# A helical minibinder against a DUF86 protein

The starting design was a 63-residue minibinder that lay with its second helix against the target, a DUF86 domain-containing protein from a Chloroflexota bacterium.

Target: MTRKRVYTDYLQDIAHYAEKAEQFVAGLDFEHFAANEEKTLAVTHALQIIGEAASHLPASLKQRYPDVSWVDIVGMRNLIVHGYYLVDLEVVWKTVQIDLPPLREVVAKMQRDLEQSDTDA

Starting design: GISFEEALERARKLLERAVEVKGGPPETETMAHYMVFQARRLAELRGKTVPQEFESLLARVDA

Early in helix 2, binder T30, M31, H33, Y34 and F37 covered the helical target surface from V71 to H82. Further along, binder Q38 hydrogen-bonded to a target loop, and binder R41 and R46 formed salt bridges with target D99 and E90, respectively.

All structures and outcomes were predicted computationally, not measured by experiment. Each step altered the best design so far, called the parent, and only changes that improved on it were carried forward.

## Step 1: R10K

In helix 1, R10 touched target L86 and hydrogen-bonded to the backbone of target Y85. The lysine variant ranked higher and became the parent. K10 kept only the L86 contact, while binder R46 gained a salt bridge to target D88, which may have outweighed the lost hydrogen bond.

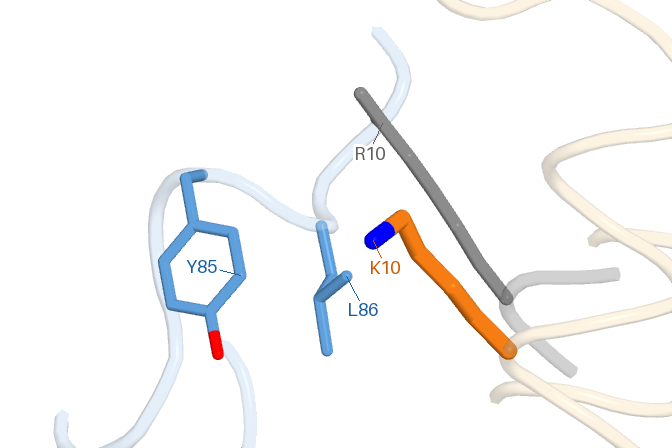
R10K beside target Y85 and L86, with the old side chain gray, the new one orange and target residues blue. The close-ups each come from a single predicted structure, whose polar contacts are dashed; the text counts only contacts that most of the models share.

## Step 2: H33R

H33, in helix 2, rested against target V71. Arginine was strongly disfavored by the calculation, and the binder could not be placed reliably. A long, charged side chain may be a poor partner for that valine.

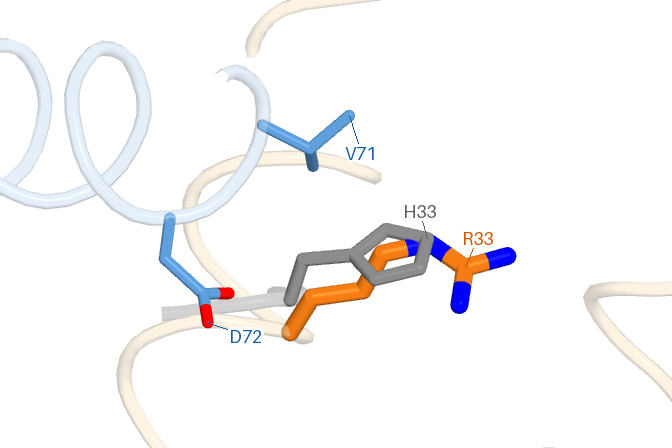
H33R near target V71 and D72.

## Step 3: T30D + D62L

T30 touched target V71 and V74 and hydrogen-bonded to target N78, whereas D62 in helix 3 had no stable contact. The variant was predicted to bind better, and both changes were kept.

D30 retained the threonine's contacts and added target G75. Binder L14 met target L86, and binder A18 and K22 met target Y85, while binder K10, E27 and M31 lost target L86, N78 and H82, respectively. Helix 1 may have settled more favorably, but neither change could be credited alone.

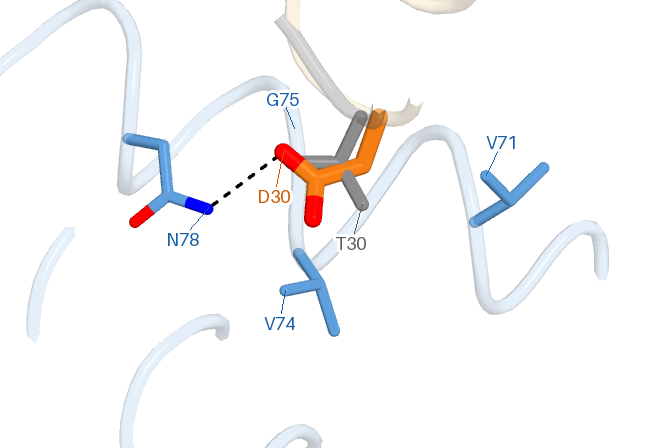
T30D with target V71, V74, G75 and N78.

## Step 4: Y34H + F37L + L45A

Along helix 2, Y34 lay across target D72, G75, M76 and L79, its backbone hydrogen-bonded to D72. Binder F37 also touched D72, and binder L45 met target E90 and K94. The variant ranked far lower, with no dependable binding mode. Shrinking three side chains probably removed too much packing.

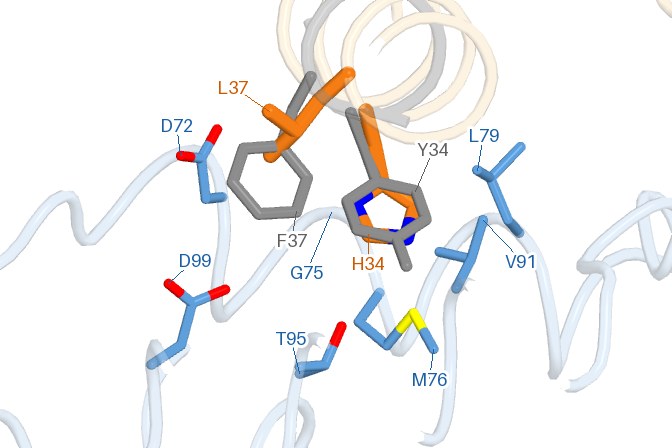
Y34H + F37L near target D72, G75, M76 and L79.

## Step 5: E27Y

The binder's loop residue E27 had no lasting target contact in this parent. The calculation favored tyrosine, which was carried forward. Y27 found no stable partner either, and binder L14 lost target L86 while binder Y34 lost its hydrogen bond to target D72. The contacts did not explain the gain.

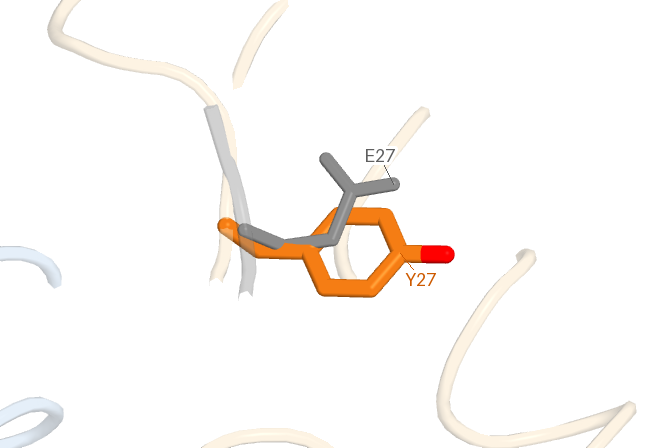
E27Y, with no target residue close enough to draw.

## Step 6: F37R + L57I

F37 leaned on target D72, and L57 in helix 3 only grazed target L86. This variant was predicted to bind worse. R37 formed salt bridges with target D72 and D99, and I57 remained marginal, but binder R60 lost its hydrogen bond to the target V87 backbone and binder V61 left target L86. The new charge pairs apparently did not offset a looser helix 3.

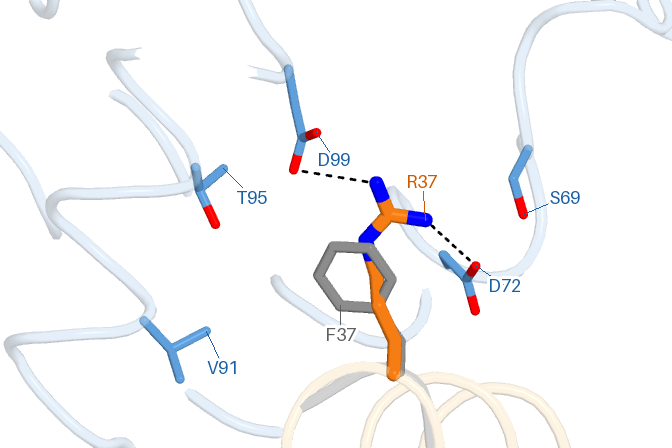
F37R near target D72, V91 and D99.

## Step 7: L57F

L57, still just brushing target L86, was next changed alone. Phenylalanine ranked far lower. It made no stable contact, and although binder Y27 reached target N78 and H82, binder A18 and K22 lost target Y85 and binder P25 lost H82. The ring may have disturbed how the helices sat in this parent.

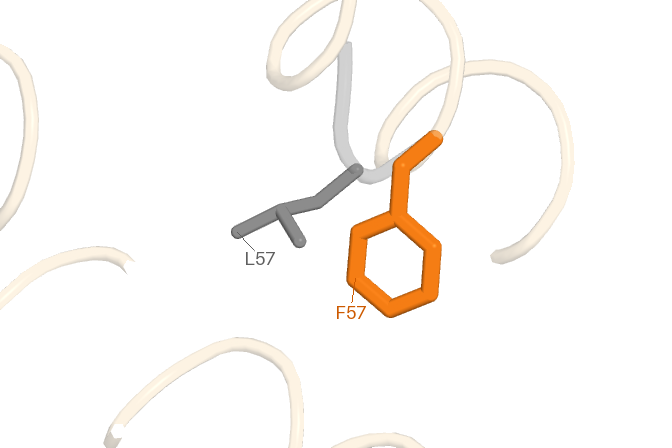
L57F, with the old binder laid onto the new pose.

## Step 8: L45F

Late in helix 2, L45 lay against target E90 and K94. With phenylalanine, the binder was predicted to bind much worse. F45 touched target V91, K94 and I98, and the binder shifted, again losing the contacts of its A18, K22 and P25. Accommodating the larger ring seems to have displaced the far end of the interface.

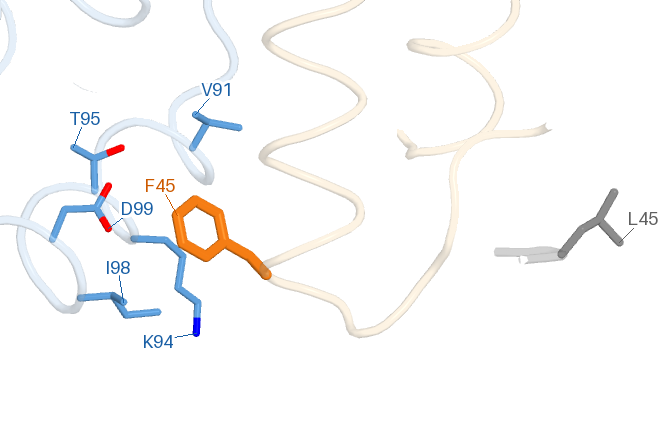
L45F near target V91, K94 and I98, with the old binder laid onto the new pose.

## Step 9: G1E + L57F + A59G

Neither the terminal G1 nor A59 in helix 3 had a stable target contact, and L57 skimmed target L86. The combination ranked higher and became the parent.

This time F57 packed against target L86 and D88, and binder F37 gained target V91, although binder Q38 stopped packing against D88 and binder V61 left target Y85. Glycine may have let helix 3 adjust to the ring, but its effect was not separated from that of G1E.

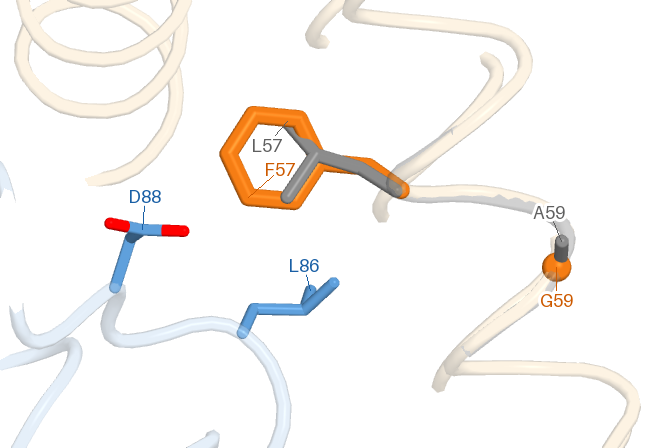
L57F + A59G with target L86 and D88.

## Step 10: L14Q

In this parent, L14 of helix 1 touched target L86. The calculation strongly disfavored glutamine and gave no reliable placement. A polar amide probably could not replace the hydrophobic contact between the leucines.

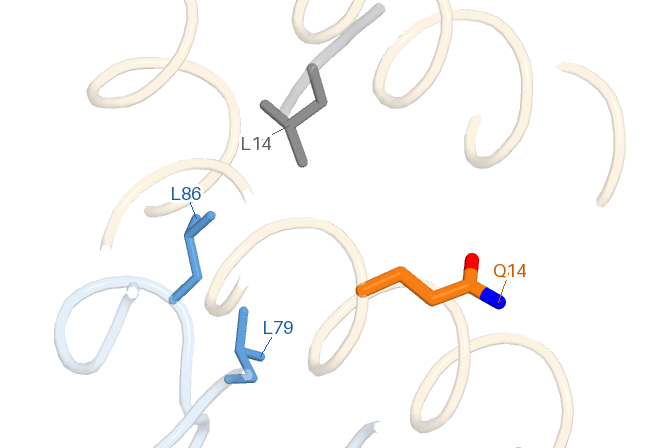
L14Q laid onto the parent's pose, near target L79 and L86.

## Step 11: F37Y

F37 sat against target D72 and V91. Tyrosine ranked far lower, leaving the binding mode uncertain. Its added hydroxyl may have lacked room or a suitable hydrogen-bond partner.

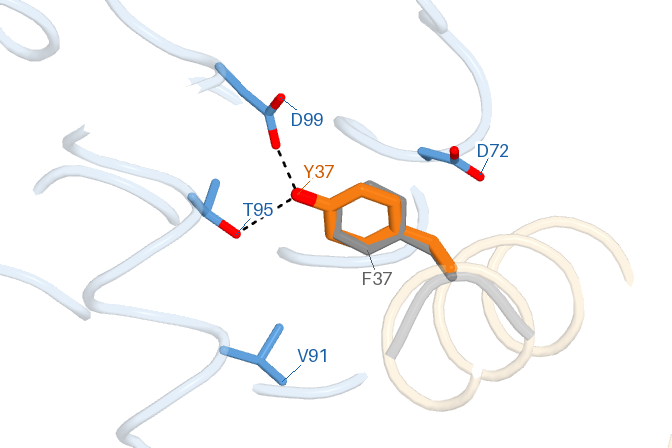
F37Y with target D72, V91, T95 and D99.

## Step 12: A18Y + D30E + Y34W

A18 in helix 1 touched target Y85, D30 met target V74 and G75 and hydrogen-bonded to N78, and Y34 covered target D72, G75, M76 and L79. Together, the three enlargements were disfavored by the calculation.

Y18 added target G83 and L86, and W34 added target V91. E30 touched target V71 and V74 but gave up the N78 hydrogen bond, which binder T28 now made. Broader contact may have come at the cost of a close fit.

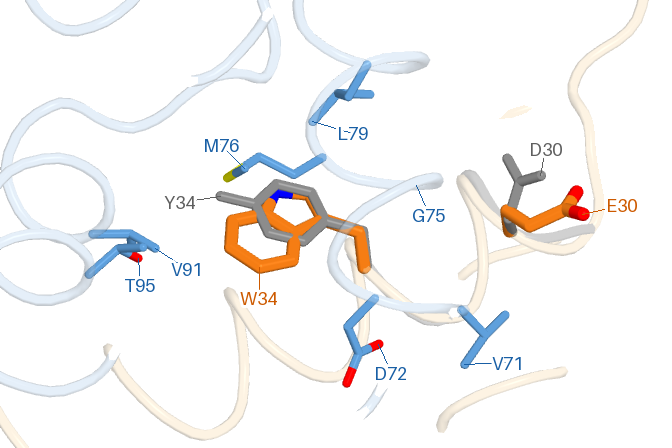
D30E + Y34W near target V71, G75, M76, L79 and V91.

## Step 13: K22I + P25Y + D30T

K22 in helix 1 touched target Y85, the loop residue P25 touched target H82, and D30 hydrogen-bonded to target N78. The variant was predicted to bind far worse, and its position could not be established. Threonine had been tolerated earlier, so losing the lysine or the rigid proline was the likelier cause.

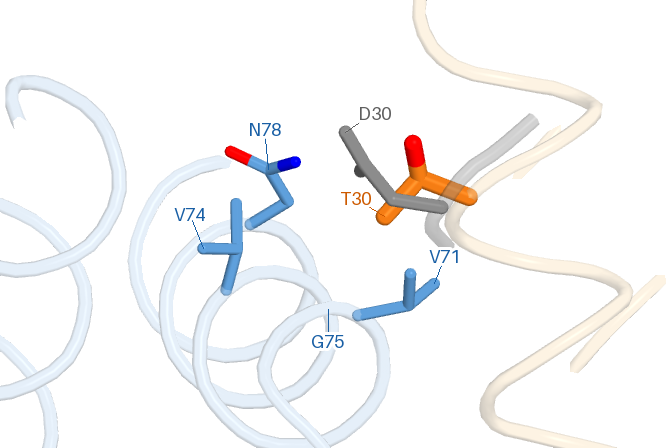
D30T with target V71, V74, G75 and N78.

## Step 14: D30Y + Q38L + R41Y

In helix 2, D30 hydrogen-bonded to target N78, and binder Q38 to the backbone of target L86 and D88. R41 lay along target V91 and K94 and paired with D99. The triple change ranked far lower and yielded no trustworthy complex. Removing these polar links together probably cost the binder its alignment.

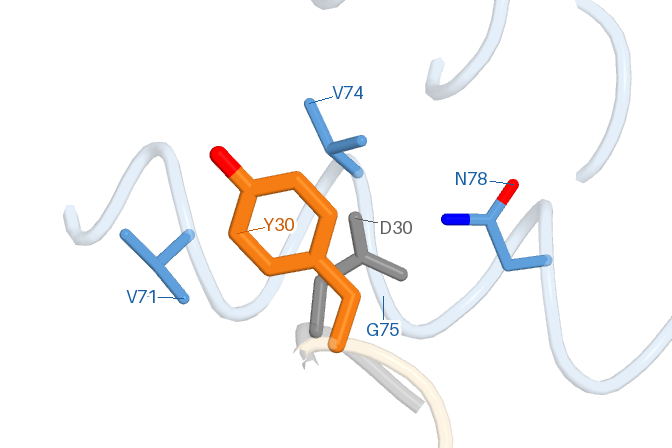
D30Y with target V71, V74, G75 and N78.

## Step 15: F57L

F57, which touched target L86 and D88, was returned to leucine. The reversion ranked lower. L57 kept only L86, and binder F37 lost target V91, though binder Q38 regained its packing against D88. Phenylalanine was thus favored alongside binder E1 and G59, perhaps for its reach, despite being strongly disfavored without them.

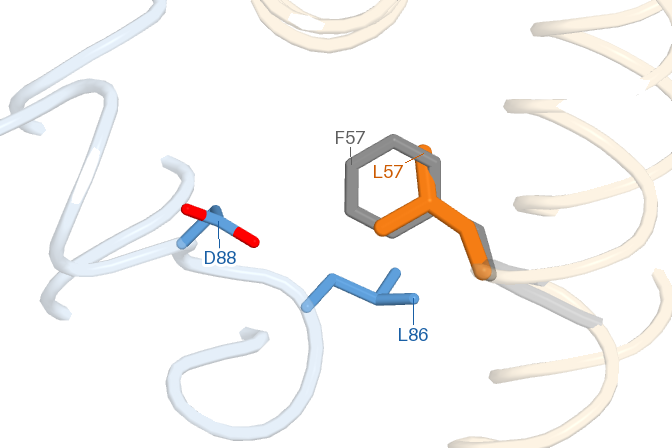
F57L beside target L86 and D88.

## Step 16: Q38D

Q38 touched target V91 and hydrogen-bonded to the backbone of target L86 and D88. The aspartate variant was predicted to bind much worse, with no reliable fit. Shorter and unable to donate a hydrogen bond, the new side chain probably could not bridge the loop, and target D88 may have repelled it.

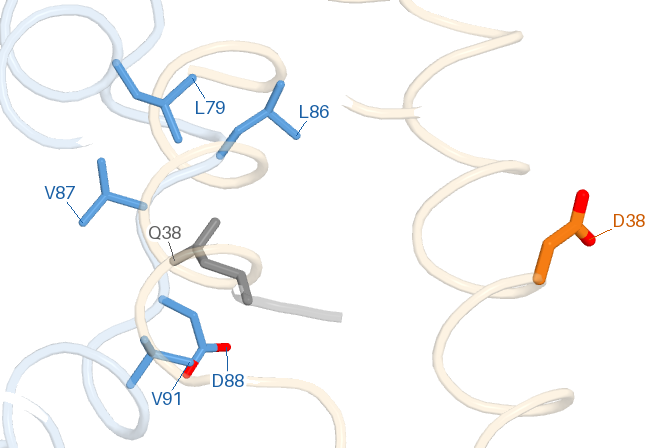
Q38D laid onto the parent's pose, near target L86, V87, D88 and V91.

## The resulting design

The best design was that of step 9. It carried G1E + R10K + E27Y + T30D + L57F + A59G + D62L and ranked far higher than the start, with a confidently predicted interface.

Final sequence: EISFEEALEKARKLLERAVEVKGGPPYTEDMAHYMVFQARRLAELRGKTVPQEFESFLGRVLA

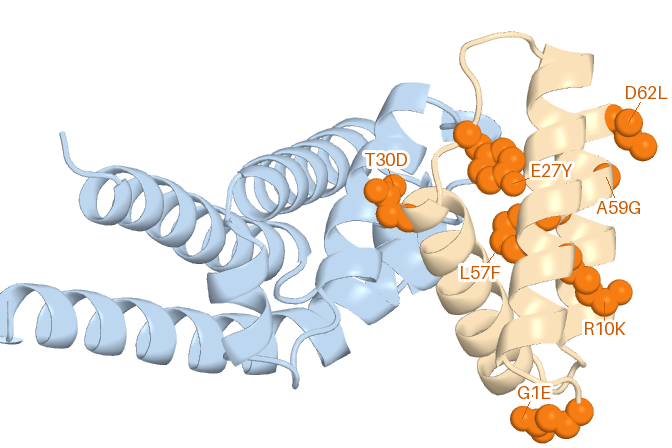
The final complex, with the target pale blue, the binder pale orange and side chains that differ from the start as orange spheres.

## What this target wants from a binder

The predictions favored a central helix combining close packing with polar anchors. Binder Y34 covered target G75, M76 and L79, binder F37 met target D72 and V91, and the amide of binder Q38 held the target loop's backbone. At the ends, binder D30 hydrogen-bonded to target N78, while binder R41 and R46 paired with the acidic target D88, E90 and D99. Positions 30, 34 and 41 were changed only in combinations, and 46 never, so their preferences are less certain.

Around target Y85 and L86, the calculation favored nonpolar packing from the binder's flanking helices, notably L14 and, in the presence of E1 and G59, F57. The changes it most clearly argued against were glutamine at binder position 14, arginine at 33, tyrosine at 37, aspartate at 38 and phenylalanine at 45.